# Editing a minibinder against an Xre/MbcA/ParS-like antitoxin

The target was the antitoxin Xre/MbcA/ParS-like toxin-binding domain-containing protein from Gammaproteobacteria.

Target sequence: MIKLPEELKDLSNSYLGESAWNRFVSNLYSCNATTDELCNIGIPKDMAKAIICKVGPVEHSRRWLGTNIPALSNYKPMEILKNYQDGERVIRAVLMRMP

Starting binder: SSEFYARMYKRAEAARDRYMRGGITTEEFERELRRILREVLEQAAKEEEEEGGSEEAEDRRFFREMVLMYLLRMIRILRRLQ

All structures and effects here were computed rather than measured, with each effect reflecting how a model rated the predicted interface.

## Binder helices 1 and 3 along the target's basic residues

The first mutant changed glutamate 58 to arginine and arginine 73 to methionine, both on binder helix 3, and came out far behind its parent, the starting design, in the prediction. No reliable pose emerged. The binder's Arg73 had lain against target Pro99 and hydrogen-bonded to the backbone of target Lys54 and Pro99, bonds that a methionine side chain cannot donate. Binder Glu58 had only grazed target Arg63, but arginine there could bring like charges together. Either edit might have been responsible.

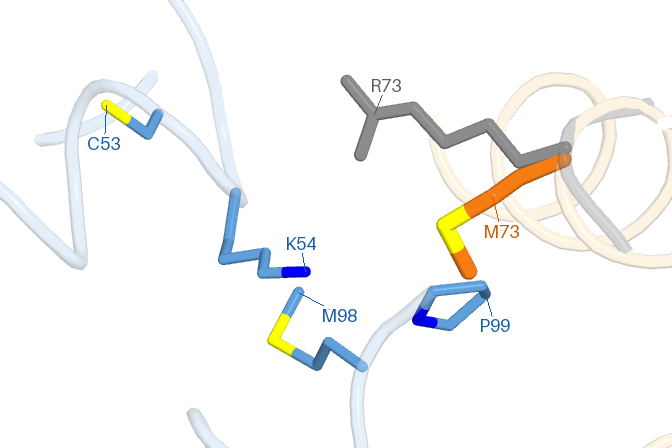
Arginine 73 to methionine, laid onto the parent's pose near target Cys53, Lys54, Met98 and Pro99, with the old side chain gray, the new one orange and target residues blue. Only one of the repeated predictions is pictured each time, with dashes for its possible hydrogen bonds; the text counts only contacts that most of the models share.

With glutamate 13 to arginine on helix 1 and phenylalanine 62 to tryptophan on helix 3, the modelled interface deteriorated sharply. The binder's Phe62 had nestled among target His60, Arg63, Trp64 and Thr67, while its Glu13 had brushed target Ala71 and Arg97. The larger ring may not have fitted, or the new arginine may have repelled Arg97, but the mutant gave no dependable structure to check.

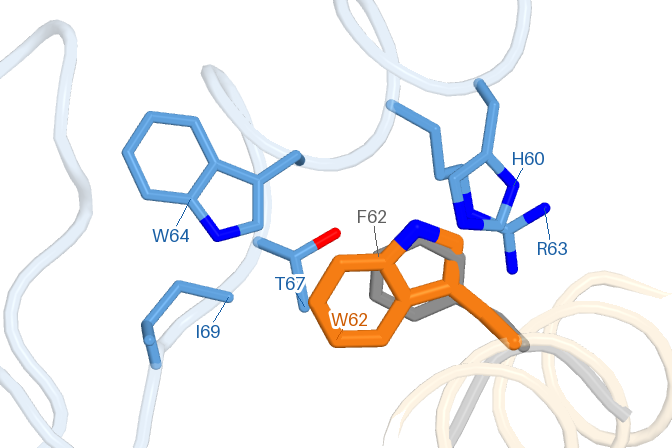
Phenylalanine 62 to tryptophan, overlaid on the parent's pose beside target His60, Arg63, Trp64, Thr67 and Ile69.

Glutamate 13 to methionine together with arginine 16 to asparagine, both on helix 1, was predicted to weaken binding greatly. The binder's Arg16 had rested against target Arg97 and hydrogen-bonded to its backbone despite their shared charge. Asparagine may have been too short to reach, and methionine removed a negative charge near the same arginine. The binding position became uncertain, and the two effects could not be separated.

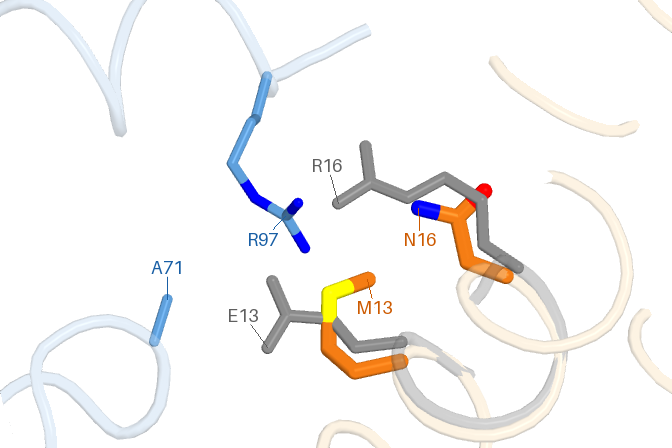
Glutamate 13 to methionine and arginine 16 to asparagine, placed on the parent's pose with target Ala71 and Arg97.

## Helix 3 between the target's His60 and Pro99

The next mutant combined glutamate 65 to methionine with tyrosine 70 to phenylalanine on helix 3. It came out ahead in the prediction and became the parent. Both binder positions kept their partners, Met65 lying against target His60 and Phe70 against target Pro99, while binder Met66 lost contact with target Pro70. Each edit removed a polar group from a packing contact, which plausibly lowered the cost of shedding water there. Neither could be credited alone.

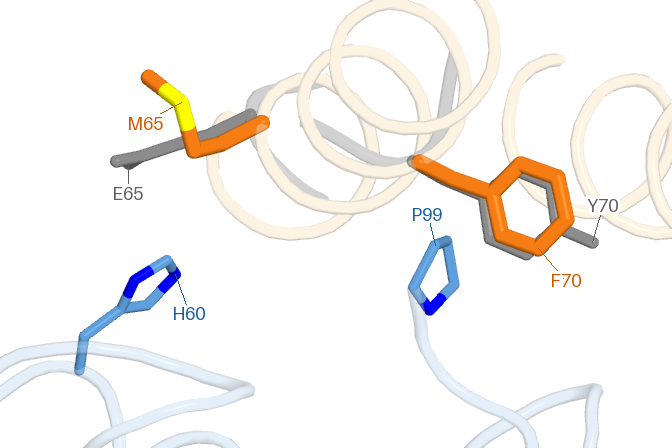
Tyrosine 70 to phenylalanine and glutamate 65 to methionine, with target His60 and Pro99.

Changing methionine 74 to tryptophan put the mutant far behind the new parent in the prediction. The binder's Met74, one helical turn beyond its Phe70, had also leaned on target Pro99. The mutant had no convincing pose, perhaps because a broad, rigid indole could not settle where a slim, flexible chain had fitted.

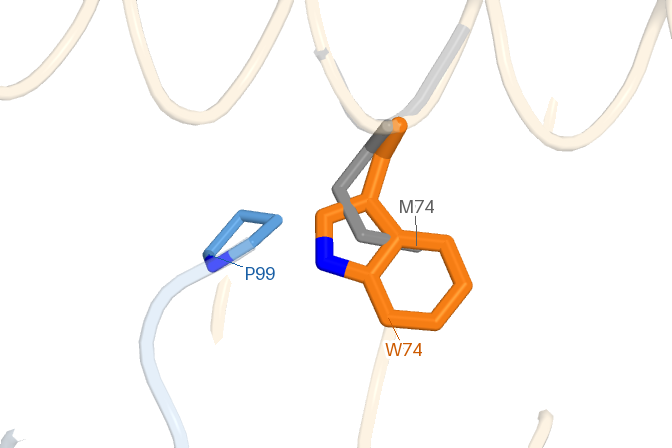
Methionine 74 to tryptophan, superimposed on the parent's pose at target Pro99.

The modelled interface deteriorated badly on changing phenylalanine 70 to methionine, and the binder could not be placed with confidence. Aromatic faces stack well against proline rings, and both tyrosine and phenylalanine had offered one to target Pro99. Methionine kept the hydrophobic character but lacked that flat surface, a likely reason for the loss.

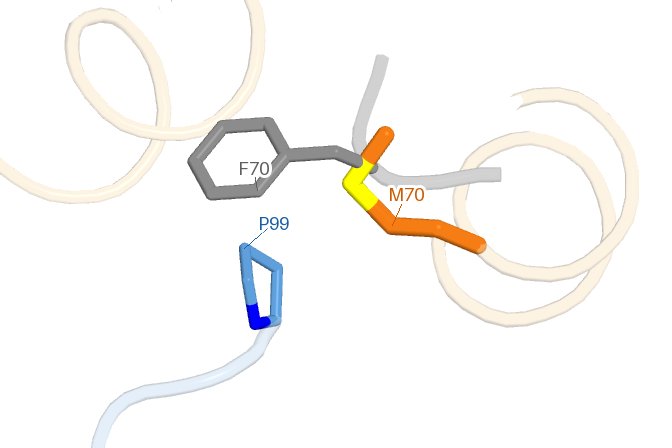
Phenylalanine 70 to methionine beside target Pro99.

Phenylalanine 62 to serine was predicted to weaken binding severely. In this parent the binder's Phe62 covered target Arg63, Trp64 and Thr67. A small polar serine would leave most of that surface bare, which may be why no firm pose was found.

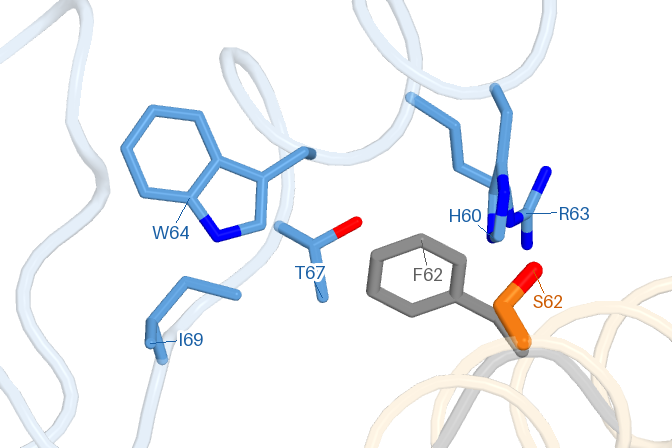
Phenylalanine 62 to serine, laid onto the parent's pose among target His60, Arg63, Trp64, Thr67 and Ile69.

A mutant carrying phenylalanine 70 to leucine fell far behind in the prediction, with no trustworthy pose. Branched leucine had fared like unbranched methionine, supporting the inference that the contact with target Pro99 depended on an aromatic ring as well as hydrophobicity.

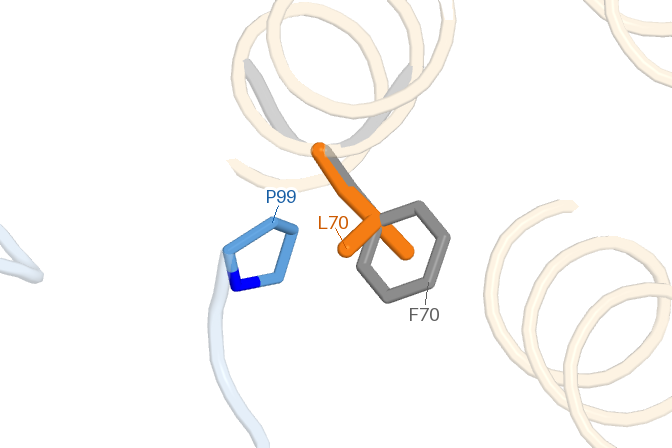
Phenylalanine 70 to leucine, overlaid on the parent's pose at target Pro99.

When serine 2 to alanine on helix 1 accompanied methionine 74 to tryptophan, the modelled interface deteriorated steeply and the pose was unresolved. The binder's Ser2 had made no consistent contact with the target. Tryptophan in place of the methionine against target Pro99 had already been very costly alone, so it was sufficient to account for the result.

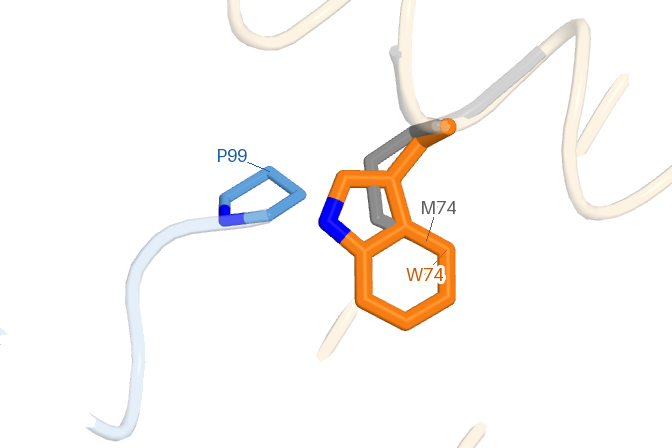
Methionine 74 to tryptophan from this double mutant, set on the parent's pose beside target Pro99.

Pairing alanine 6 to lysine on helix 1 with methionine 74 to tryptophan was predicted to weaken binding by a wide margin. The binder's Ala6 had touched target Pro70, and its Met74 target Pro99. With no reliable structure, and with the damaging tryptophan present, this mutant said little about the lysine itself.

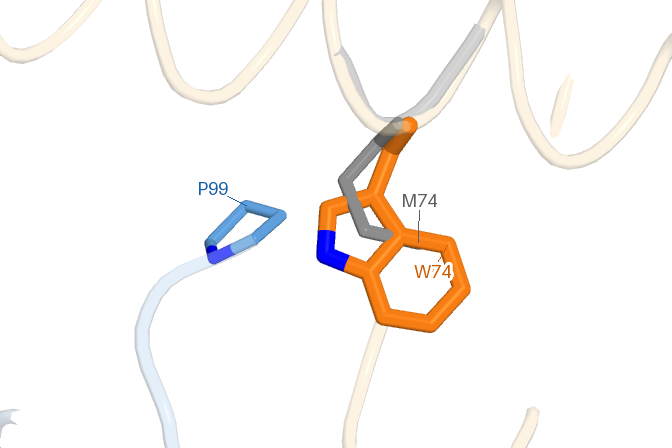
Methionine 74 to tryptophan, shown for this mutant on the parent's pose with target Pro99.

## Helix 1 beside the target's Arg97 and Pro70

Arginine 16 to tryptophan came out well behind in the prediction, a large loss that left the pose in doubt. The edit relieved the pairing of like charges with target Arg97, but also removed the guanidinium group that had hydrogen-bonded to that residue's backbone. The bond apparently mattered more than the repulsion, although tryptophan's bulk may also have interfered.

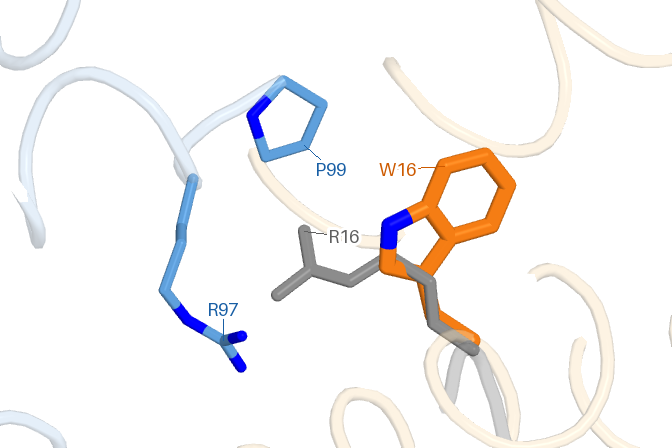
Arginine 16 to tryptophan, laid onto the parent's pose near target Arg97 and Pro99.

With alanine 6 to lysine alone, the modelled interface improved, and this mutant became the parent. Binder Lys6 lay against target Pro70 as alanine had, perhaps offering the proline more surface through its long hydrocarbon stem. Other contacts shifted too. The binder's Met66 gained packing with target His60 and Trp64, and its Arg73 added a hydrogen bond to the backbone of target Cys53, while its Glu13 lost a salt bridge with target Arg97. The benefit may therefore have come from a small reseating of the binder. The earlier double mutant had evidently masked it.

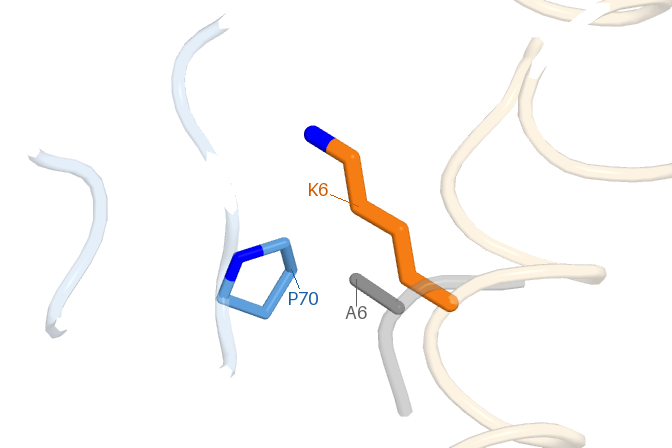
Alanine 6 to lysine next to target Pro70.

Glutamate 13 to alanine was predicted to weaken binding drastically, and no credible pose remained. The parent's contacts did not explain so large an effect, since binder Glu13 only skimmed target Ala71 and Arg97. Its negative charge may have helped offset the closeness of binder Arg16 and target Arg97.

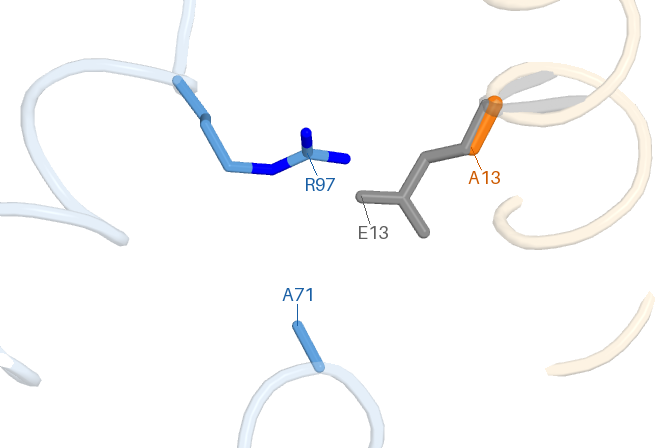
Glutamate 13 to alanine, superimposed on the parent's pose near target Ala71 and Arg97.

## The middle of helix 3, and helix 2

After the edit of phenylalanine 62 to methionine, the modelled interface deteriorated markedly and the binder had no well-defined placement. The parent's ring had fitted among target His60, Arg63, Trp64, Thr67 and Ile69. Flexible methionine and tiny serine had now each caused a large loss, as had tryptophan in a double mutant, suggesting that this site suited the particular size and shape of a phenyl ring.

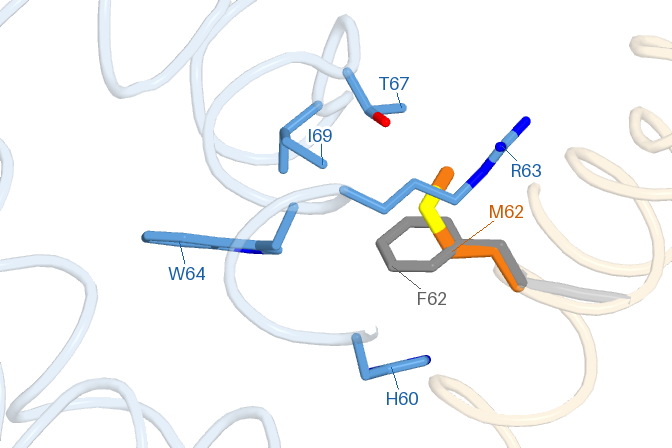
Phenylalanine 62 to methionine, placed on the parent's pose with target His60, Arg63, Trp64, Thr67 and Ile69.

Glutamate 13 to lysine, combined with methionine 69 to asparagine on helix 3, landed far behind the parent in the prediction. The binder's Met69 had made only glancing contact with target Lys54, Val55 and His60. Lysine at binder position 13 reversed the charge near target Arg97, and replacing that glutamate had already proved costly on its own. The pose was unreliable, and the asparagine's share of the loss stayed unknown.

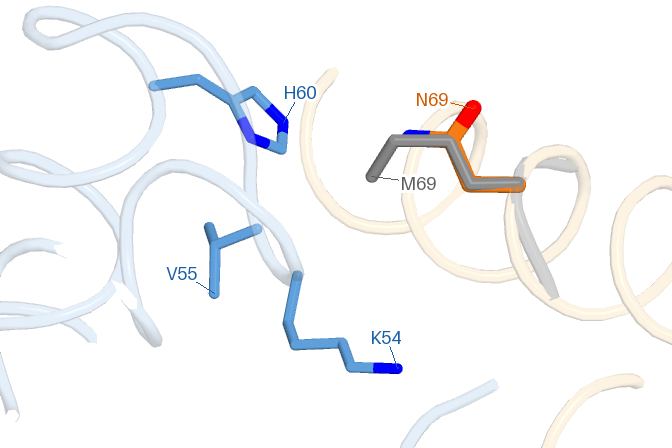
Methionine 69 to asparagine, overlaid on the parent's pose beside target Lys54, Val55 and His60.

Methionine 69 to lysine was predicted to strengthen binding, and the mutant took over as parent. Where methionine had scarcely reached the target, binder Lys69 hydrogen-bonded to the backbone of target Val55. A long side chain ending in a donor seemed well suited to this backbone site at the end of a target helix. Nearby packing also moved: the binder's Met66 exchanged target His60 and Trp64 for Val55, and contact with target Ile69 passed from binder Phe62 to binder Phe63.

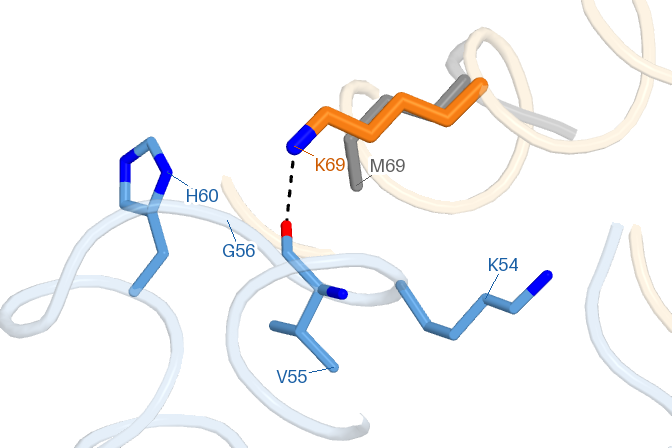
Methionine 69 to lysine with target Lys54, Val55, Gly56 and His60.

Phenylalanine 29 to alanine, on helix 2, came out about level in the prediction and was not kept. Neither side chain made a lasting contact with the target, consistent with a position outside the interface. The result did not establish whether the binder's own fold would be as stable without the ring.

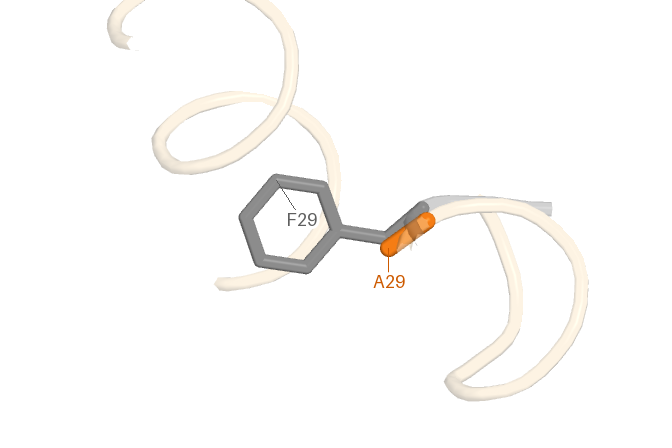
Phenylalanine 29 to alanine, with no target residue close enough to be drawn.

## The assembled interface

The best design carried alanine 6 to lysine, glutamate 65 to methionine, methionine 69 to lysine and tyrosine 70 to phenylalanine. It came out far ahead of the starting design in the prediction, with a confidently modelled interface.

Final binder: SSEFYKRMYKRAEAARDRYMRGGITTEEFERELRRILREVLEQAAKEEEEEGGSEEAEDRRFFRMMVLKFLLRMIRILRRLQ

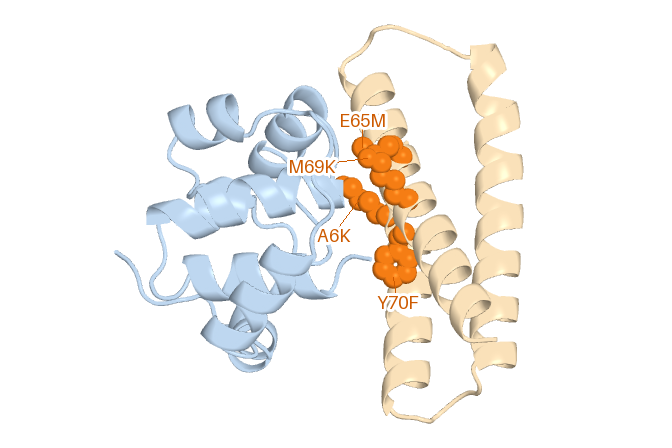
The whole final complex, with the target pale blue, the binder pale orange and the side chains that differ from the start as orange spheres.

The predictions favored a binder whose helix 3 laid well-fitted hydrophobic side chains along the target. Binder Phe62 covered target Arg63 and Trp64, while aromatic Phe70 and flexible Met74 shared target Pro99. Between them, binder Phe63 met target Thr67, Ile69 and Pro70, and binder Met65 and Met66 met target His60 and Val55, respectively, though these three positions were never edited alone. On helix 1, lysine was preferred to alanine at position 6, against target Pro70.

Long hydrogen-bond donors were favored wherever the target backbone was within reach: binder Arg16 at target Arg97, binder Lys69 at target Val55, and binder Arg73 at target Cys53, Lys54 and Pro99. Acidic side chains matched the target's arginines, with binder Glu55, Glu58 and Asp59 forming salt bridges to Arg63 and binder Asp17 to Arg97. Binder Glu13 appeared worth keeping despite its faint contacts, since every mutant lacking it lost heavily.

The predictions argued against replacing the binder's Phe62, putting a non-aromatic side chain at position 70, introducing tryptophan at position 16 or 74, and removing the negative charge at position 13.